Sequence edits in a nanobody modelled against a MarR family transcriptional regulator

Target, a DNA-binding MarR family transcriptional regulator from Actinomycetes (possibly one domain of it): MTSDHAVPLSKTDFEELARFRFGIRRYLRFSEETVRKRGLTSQQYQLMLALKGYPGKDWATIQELAGRLQLRHHSVVELVNRATDRALVRREPDPADARVARVVLTASGDEILEELSEMHRDELKLIASEFRLPALGT

Starting nanobody (VHH): QVQLQESGGGLVQAGGSLRLSCAASGTKFDPLYMGWYRQAPGKEREFVATINIIGGTKYADSVKGRFTISRDNAKNTVYLQMNSLKPEDTAVYYCAVAQSRREKTEYWGQGTQVTVSS

Here is the predicted structure of the unmutated complex.
């Protein structure tokens, strides 16, 4: 008669899981629509945010960006090239190894990211309760 | 290539209003910045206003509170609403597009004359 498993999830636990997933989807849809309406791609926004918010520094390599964005290396190369053509980002040589390129925001990219981030902050304030972590049986 | 076409200039009495428009055309062109400059006779071209792709604006001090820049990204068109016009606003107004706020503009329009009479 003994069971070696956790207490079953309640109706409330499922409601919290569903709410959390809905909140994530609502935020991502807002972000995609907001960015698209303003003539940028969602990936261009995500690239700029990953650079500005990169842990411990404000530049990244293609390989580091591929990990953060969860994209293949060649896809990140193409994304960086397109963002460079729009003057949102640029490459500069790594001081320790000139064959390695650092990707950095331009002044234009930084300005545009700041303004987009303010719009996202305003939406997050509106939907903040959707992101409360589910307690899940505690 | 990018082509810029201004419209909406003309003669107006002091205190009046005009609305300038500039449509940008060209394949795969989505400028981060659109703006207006002006040049009075015998003077250098001067900055009037810019707007970035997400709506952030910047104005010359001489026009703040009187002029409003806006853009329609779907039409690649920039507008300049000019209110409370003064004789010193008389100039040829140029539309410009660029990928930075720097003074060096990638493309210019041909200009439209604005004349403000007293």
């Amino acid at each position: 008669m003994t069971s070696d498993h956790a207490v079953p999830l309640s109706k409330t636990d499922f409601e919290e899981l569903a709410r959390f997933r809905f909140g994530i989807r609502r935020y991502l849809r807002f972000s995609e629509e907001t960015v698209r309406k303003r003539g940028l791609t969602s990936q261009q926004y995500q690239l700029m945010l990953a650079l500005k918010g990169y842990p411990g520094k404000d530049w990244a390599t293609i390989q580091e960006l591929a990990g953060r964005l969860q994209l293949r290396h060649h896809s990140v190369v193409e994304l960086v090239n397109r963002a460079t053509d729009r003057a949102l980002v640029r490459r500069e040589p790594d001081p320790a190894d000139a064959r390695v390129a650092r990707v950095v925001l331009t002044a234009s990219g930084d300005e545009i990211l700041e303004e987009l981030s303010e719009m996202h902050r305003d939406e997050l304030k509106l939907i903040a309760s959707e992101f409360r972590l589910p307690a899940l049986g505690t | 290539q990018v082509q810029l076409q201004e419209s909406g200039g003309g003669l107006v009495q002091a205190g009046g209003s005009l609305r300038l428009s500039c449509a940008a055309s060209g394949t795969k062109f989505d400028p981060l910045y659109m703006g207006w400059y002006r040049q009075a006779p015998g003077k250098e071209r001067e900055f009037v206003a810019t707007i970035n792709i997400i709506g952030g604006t910047k104005y010359a001090d001489s026009v703040k509170g009187r002029f409003t820049i806006s853009r329609d990204n779907a039409k690649n068109t920039v507008y300049l609403q000019m209110n409370s016009l003064k004789p010193e606003d008389t100039a040829v107004y140029y539309c410009a597009v660029a990928q930075s706020r720097r003074e060096k503009t990638e493309y210019w329009g041909q200009g439209t004359q604005v004349t403000v009479s007293s």

Both chains are numbered sequentially. MarR family proteins are winged-helix regulators that bind DNA. The starting nanobody was modelled against a surface of helices and loops on the target. In CDR1, the backbone of Asp30 hydrogen-bonded to target Arg86, Leu32 packed against target Arg86, Leu88 and Ile112, and Tyr33 packed on target Ser108 and Glu111 while hydrogen-bonding to Glu111. In CDR2, Asn52 hydrogen-bonded to target Glu115, Ile53 lay on Gly39, Ile54 packed among Arg38, Ile112, Glu115 and Leu116, and the backbone of Gly56 reached Glu115. In CDR3, the backbone of Gln99 hydrogen-bonded to target Ser108, and Arg101 formed a salt bridge with Glu111. The site thus combined greasy patches with acidic side chains.

Structures and outcomes alike were computed; no effect described here has been tested at the bench. Each mutant was compared with the parent sequence, meaning the best-ranked design at that point, and an edit was carried forward only if it ranked higher.

1. The first mutant combined Ile54Val, Gly56Trp and Arg101Glu. In the parent sequence, Ile54 packed on target Arg38, Ile112, Glu115 and Leu116, the Gly56 backbone hydrogen-bonded to Glu115, and Arg101 paired with Glu111. Together the edits were expected to hurt binding badly, and the parent sequence was kept. The model no longer placed the nanobody with confidence, so no new contacts could be read. Placing an acidic Glu101 near acidic Glu111 may have contributed, but the three edits were not separated.

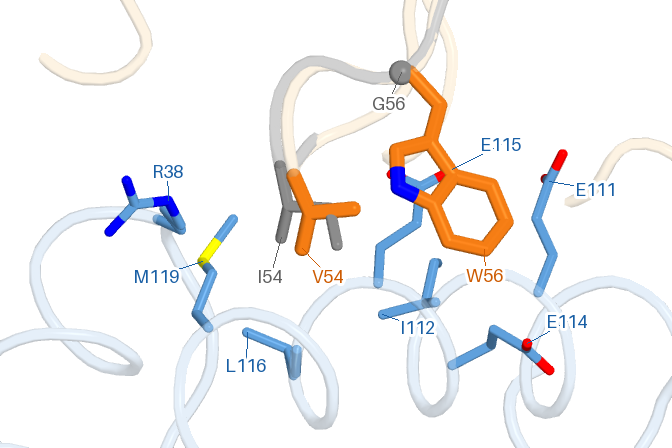
Close-up of Ile54Val and Gly56Trp laid onto the earlier pose, with the old side chains in gray, the new ones in orange and target residues including Arg38, Ile112, Glu115 and Leu116 in blue. Dashes in these pictures mark polar contacts in a single prediction; a bond that most other predictions lack is treated as absent in the text.

2. The next mutant carried Asn52Ser in CDR2, where Asn52 hydrogen-bonded to target Glu115. Predicted binding was improved, and Ser52 entered the parent sequence. The serine kept the bond to Glu115. Elsewhere, the backbone of Ile54 and the side chain of Asn73 both gained hydrogen bonds to target Arg38, and Arg101 added a salt bridge with Glu115, while Leu32 lost its packing on Arg86 and Ile112. Serine is smaller yet still polar, which may have allowed this resettling, though the contacts do not prove it.

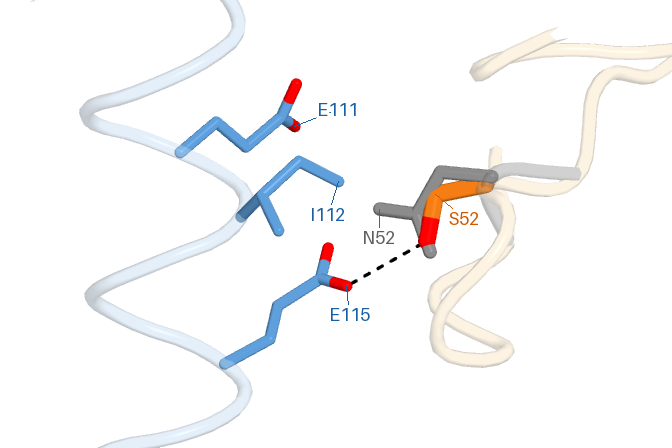
Close-up of Asn52Ser with target residues Glu111, Ile112 and Glu115.

3. Leu32Arg changed a CDR1 residue that packed on target Ala87 and Leu88. This edit was predicted to diminish binding severely, and Leu32 stayed. No reliable placement of the nanobody emerged, so the fate of the arginine is unknown. A likely reason is that a long, charged side chain replaced a greasy one facing two nonpolar residues.

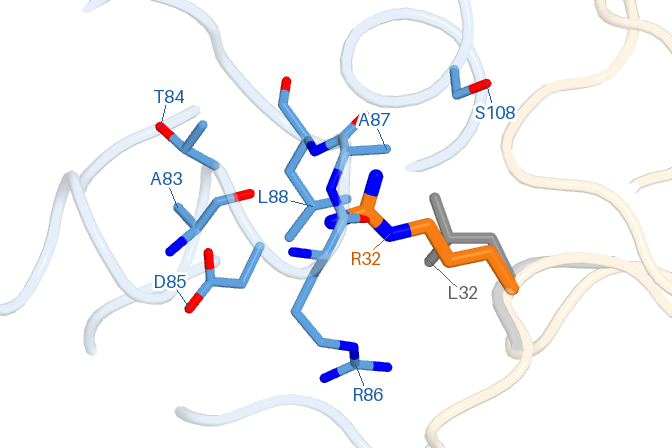
Close-up of Leu32Arg laid onto the earlier pose, with target residues including Arg86, Ala87 and Leu88.

4. Ser100Tyr was made in CDR3, where Ser100 made only marginal contact with target Ser108. The mutant came out ahead in the prediction, and Tyr100 was carried forward. The new side chain packed on target Ala87 and Ser108. The larger aromatic surface probably filled space that serine had left largely unused.

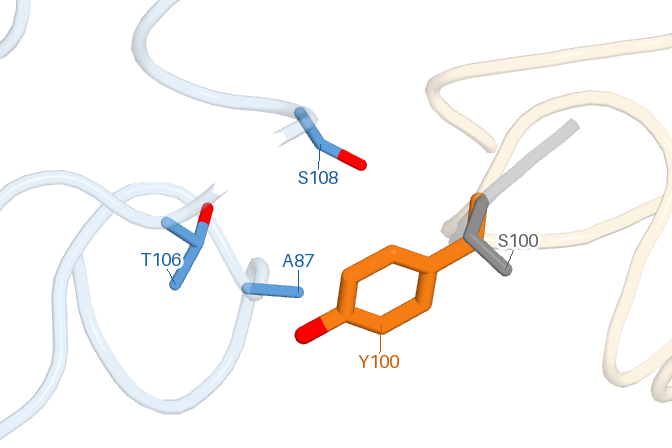
Close-up of Ser100Tyr with target residues Ala87, Thr106 and Ser108.

5. The same position was then edited as Tyr100Glu, replacing the tyrosine that packed on target Ala87 and Ser108. The modelled interaction became weaker, and the parent sequence kept Tyr100. Glu100 grazed Ser108 and no longer packed on Ala87. The loss fits the exchange of a broad aromatic side chain for a smaller, charged one beside alanine.

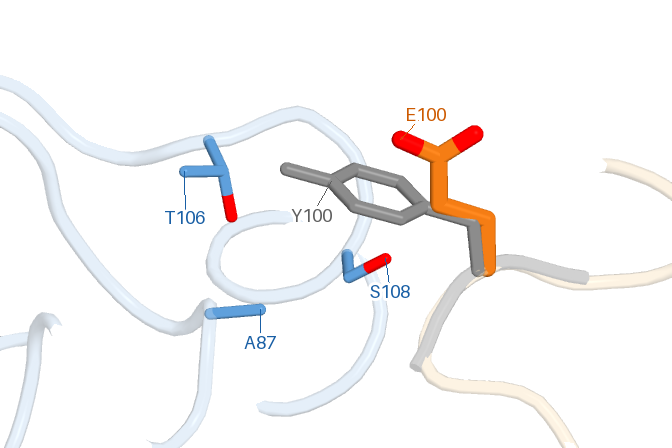
Close-up of Tyr100Glu with target residues Ala87, Thr106 and Ser108.

6. This mutant joined Asp30Trp, Tyr100Ser and Arg101Asp. In the parent sequence, the Asp30 backbone hydrogen-bonded to target Arg86, Tyr100 packed on Ala87 and Ser108, and Arg101 made salt bridges with Glu111 and Glu115. Predicted binding was sharply reduced, and none of the edits was retained. Again the model gave no trustworthy arrangement from which to read contacts. Loss of the aromatic side chain at 100 and of the positive charge at 101 could each have mattered, but this mutant alone cannot divide the blame.

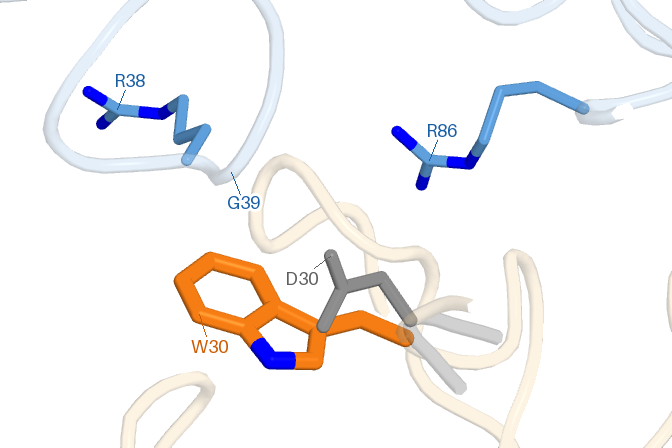
Close-up of Asp30Trp with target residues Arg38, Gly39 and Arg86.

7. Arg102Pro altered a CDR3 residue that had no steady contact with the target. The mutant fell far behind in the prediction, and Arg102 remained. The nanobody could not be placed confidently. Since Arg102 had no established contact to lose, the contacts do not explain the result; proline's rigidity may have disturbed the loop.

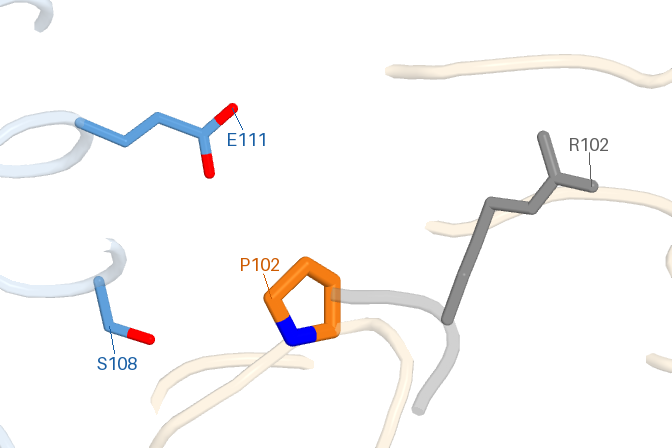
Close-up of Arg102Pro laid onto the earlier pose, with target residues Ser108 and Glu111.

8. Asp30Trp was next made alone, at the CDR1 position whose backbone hydrogen-bonded to target Arg86. By itself it was expected to hurt binding greatly, and Asp30 was kept. The interface was again left unresolved. This edit was therefore enough to cause a large predicted loss without the two that had accompanied it in mutant 6. The original bond came from the backbone, so the side-chain change did not remove it directly; tryptophan's bulk is a possible cause.

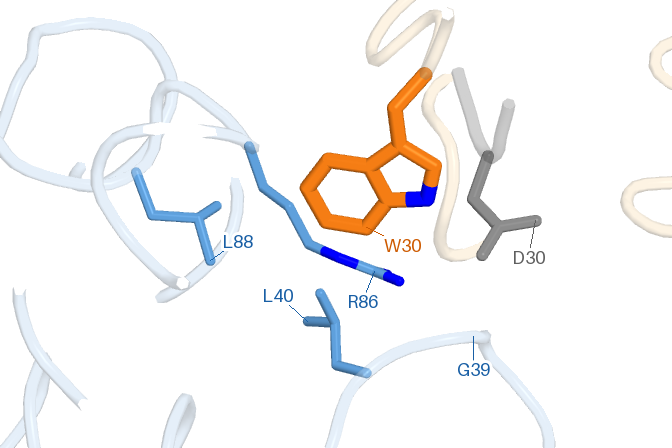
Close-up of Asp30Trp with target residues Gly39, Leu40, Arg86 and Leu88.

9. Tyr33Phe, Ile53Leu and Arg101Asp were combined. Tyr33 packed on and hydrogen-bonded to target Glu111, Ile53 packed on Arg38 and Gly39, and Arg101 made salt bridges with Glu111 and Glu115. The set was predicted to boost binding, and all three edits joined the parent sequence. Phe33 packed on Ser108 and Glu111 without the hydrogen bond, Leu53 moved to Leu40, and the backbone of Asp101 hydrogen-bonded to Ser108. Lys28 gained a salt bridge with target Asp85, and the backbones of Gly56 and Tyr100 gained hydrogen bonds to Glu115 and Ser108. In exchange, Asn73 lost its bond to Arg38, Gln99 its packing on Ala87, and Tyr100 its packing on Ser108. The greasy pairing of Leu53 with Leu40 may have helped, but no single edit can be credited.

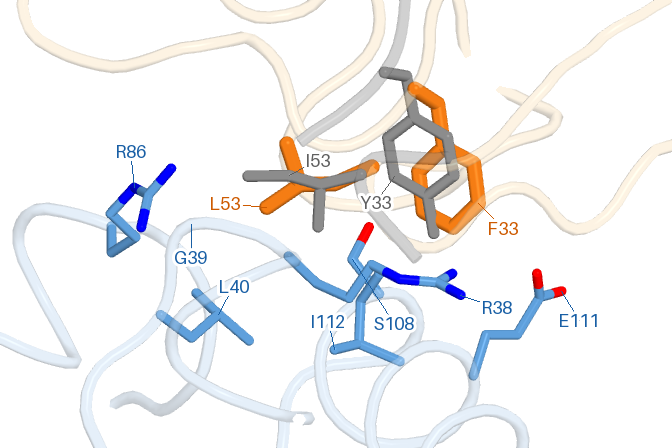
Close-up of Ile53Leu and Tyr33Phe with target residues including Arg38, Gly39, Leu40, Ser108 and Glu111.

10. Arg102Pro was made again, now in a parent sequence where Arg102 formed a salt bridge with target Glu111. This time predicted binding was improved, and Pro102 was carried forward. Proline gave up the salt bridge but packed on Ala107 and Ser108; Phe33 also reached Ile112, and the Tyr100 backbone bonded to that of Ala107. A compact, nonpolar side chain plausibly suits the small residues there. The reversal from mutant 7 shows that the predicted effect depended on the surrounding sequence, which had changed at positions 33, 53 and 101; which change mattered is unresolved.

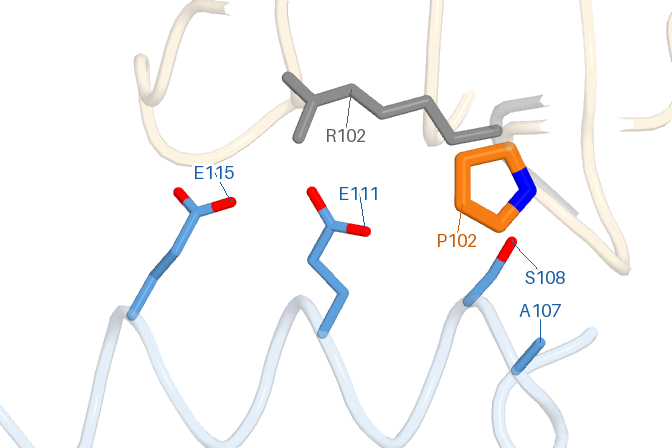
Close-up of Arg102Pro with target residues Ala107, Ser108, Glu111 and Glu115.

11. Phe29Trp, Ser52Arg and Tyr100Phe were introduced together. Phe29 packed on target Asp85 and Arg86, Ser52 hydrogen-bonded to Glu115, and Tyr100 packed on Ala87 while its backbone bonded to Ala107 and Ser108. The mutant came out far behind in the prediction, and the parent sequence was unchanged. With no dependable pose, the lost contacts could not be traced. Extra bulk at positions 29 and 52 may have been hard to accommodate, but the edits were never tested singly.

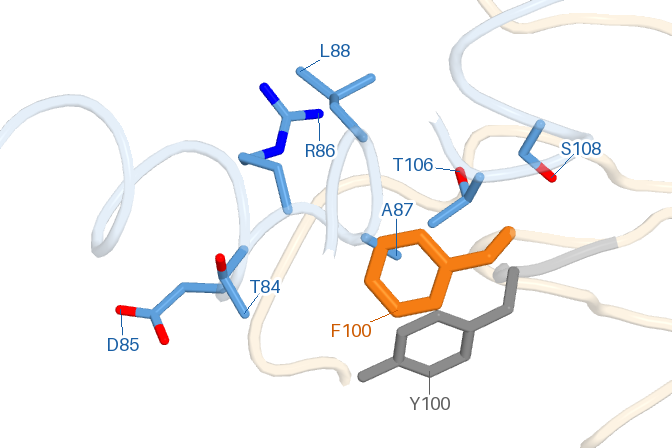
Close-up of Tyr100Phe laid onto the earlier pose, with target residues including Ala87, Thr106 and Ser108.

12. Ile54Tyr changed the CDR2 residue that packed on target Arg38, Ile112, Glu115, Leu116 and Met119. The modelled interaction became much weaker, and Ile54 was retained. The model did not settle on a placement. Tyrosine is larger than isoleucine and carries a polar hydroxyl, either of which may be poorly tolerated in this mostly greasy setting.

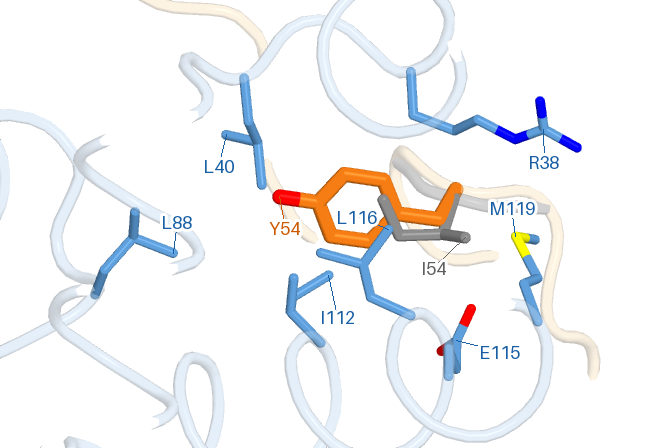
Close-up of Ile54Tyr laid onto the earlier pose, with target residues including Arg38, Ile112, Glu115, Leu116 and Met119.

13. Leu32Asp returned to the CDR1 leucine packed on target Ala87 and Leu88. Binding was predicted to drop steeply, and the leucine stayed. Contacts for Asp32 could not be assigned. Because arginine had also fared badly here, the likely difficulty is charge of either sign against a nonpolar patch.

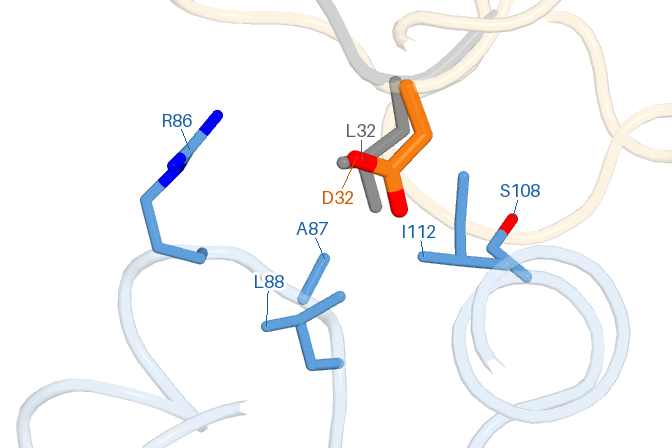
Close-up of Leu32Asp laid onto the earlier pose, with target residues including Ala87, Leu88 and Ile112.

14. Leu53Glu was made in CDR2, where Leu53 packed on target Leu40. The edit was expected to hurt binding severely and was not kept. The docked arrangement became uncertain, leaving no new contact to describe. Glutamate's charge is a poor match for the leucine it would face, which may account for the loss.

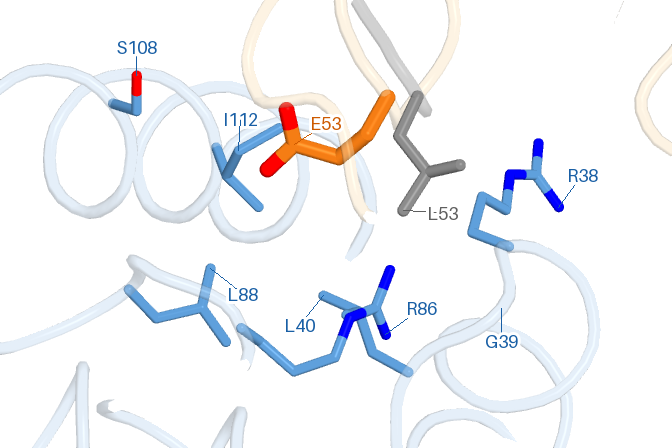
Close-up of Leu53Glu laid onto the earlier pose, with target residues including Gly39, Leu40 and Leu88.

15. Ile54Glu placed an acid where isoleucine packed on target Arg38, Ile112, Glu115, Leu116 and Met119. Predicted binding was greatly reduced, so Ile54 remained. No confident contacts replaced the old ones. Although Arg38 is nearby, a charged side chain probably sits badly among the greasy residues and close to Glu115.

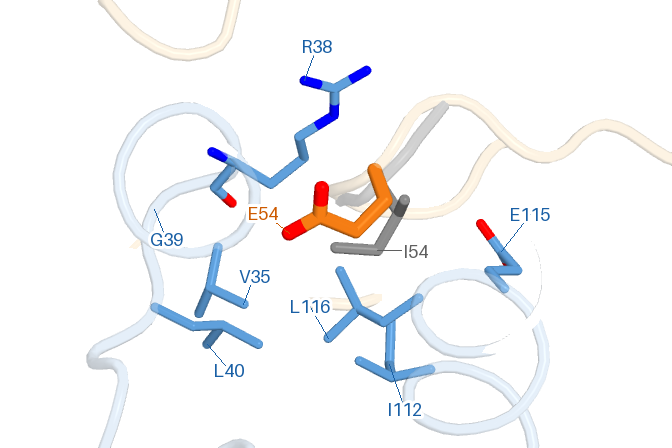
Close-up of Ile54Glu laid onto the earlier pose, with target residues including Arg38, Ile112, Glu115 and Leu116.

16. Ile54Gln put a polar but uncharged side chain against the same five target residues. It too fell far behind in the prediction, and the parent sequence was kept. Its position at the interface could not be resolved. Removing the charge was not enough, which suggests that polarity itself was unwelcome.

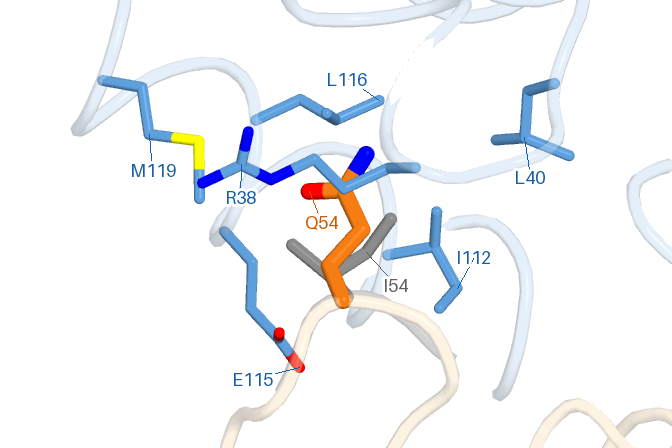
Close-up of Ile54Gln laid onto the earlier pose, with target residues including Arg38, Ile112, Glu115, Leu116 and Met119.

17. Ile54Phe kept the position greasy but replaced isoleucine with an aromatic ring, again opposite target Arg38, Ile112, Glu115, Leu116 and Met119. A large loss of binding was predicted, and Ile54 stayed. Here as well, the model offered no firm pose. Since phenylalanine is nonpolar, size or shape seems the likelier problem.

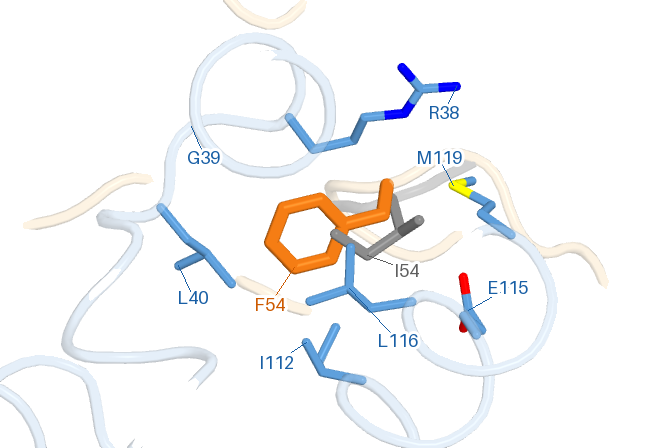
Close-up of Ile54Phe laid onto the earlier pose, with target residues including Arg38, Ile112, Glu115, Leu116 and Met119.

The best-ranked design was the product of mutant 10. It carried Tyr33Phe, Asn52Ser, Ile53Leu, Ser100Tyr, Arg101Asp and Arg102Pro, and was predicted to bind far better than the starting nanobody: QVQLQESGGGLVQAGGSLRLSCAASGTKFDPLFMGWYRQAPGKEREFVATISLIGGTKYADSVKGRFTISRDNAKNTVYLQMNSLKPEDTAVYYCAVAQYDPEKTEYWGQGTQVTVSS

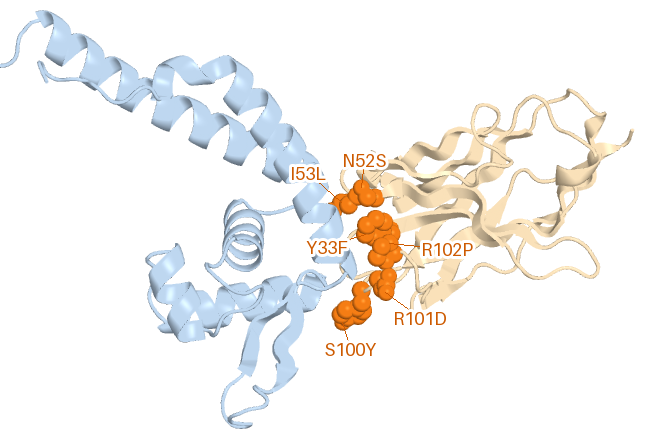
The whole final complex, with the target in pale blue, the binder in pale orange and side chains that differ from the start shown as orange spheres.

For this target, the predictions favored a nanobody that matched greasy side chains to the nonpolar patches and used polar groups at the edges. Position 54 was the most demanding: isoleucine packed among target Arg38, Ile112, Glu115, Leu116 and Met119, and tyrosine, phenylalanine, glutamine and glutamate each carried a large predicted penalty. Valine was tried only alongside other edits, so it remains open. Leucine was favored at 32, against Ala87 and Leu88, where either charge was costly, and at 53, against Leu40, where glutamate was.

At position 100, tyrosine was favored over serine and glutamate for its packing near Ala87; phenylalanine was not tested alone. At 52, a small serine that hydrogen-bonded to Glu115 was preferred to asparagine, while arginine appeared only in a combination that failed in the prediction. Asp30 was best left alone, since tryptophan there was costly by itself.

Other lessons are less certain. Phe33 and Asp101 arrived together with Leu53, so their separate value is unknown, and acids at 101 also appeared in two combinations with poor predictions. Pro102 was favored only after those three changes, packing on Ala107 and Ser108. Around this core, the final model showed Lys28 and Lys58 in salt bridges with target Asp85 and Glu111, and backbone hydrogen bonds from Asp30, Gly56, Gln99, Tyr100 and Asp101. The predictions therefore favor preserving the loop shapes that present these bonds, keeping charge away from the greasy contacts, and retesting CDR3 edits whenever their neighbors change.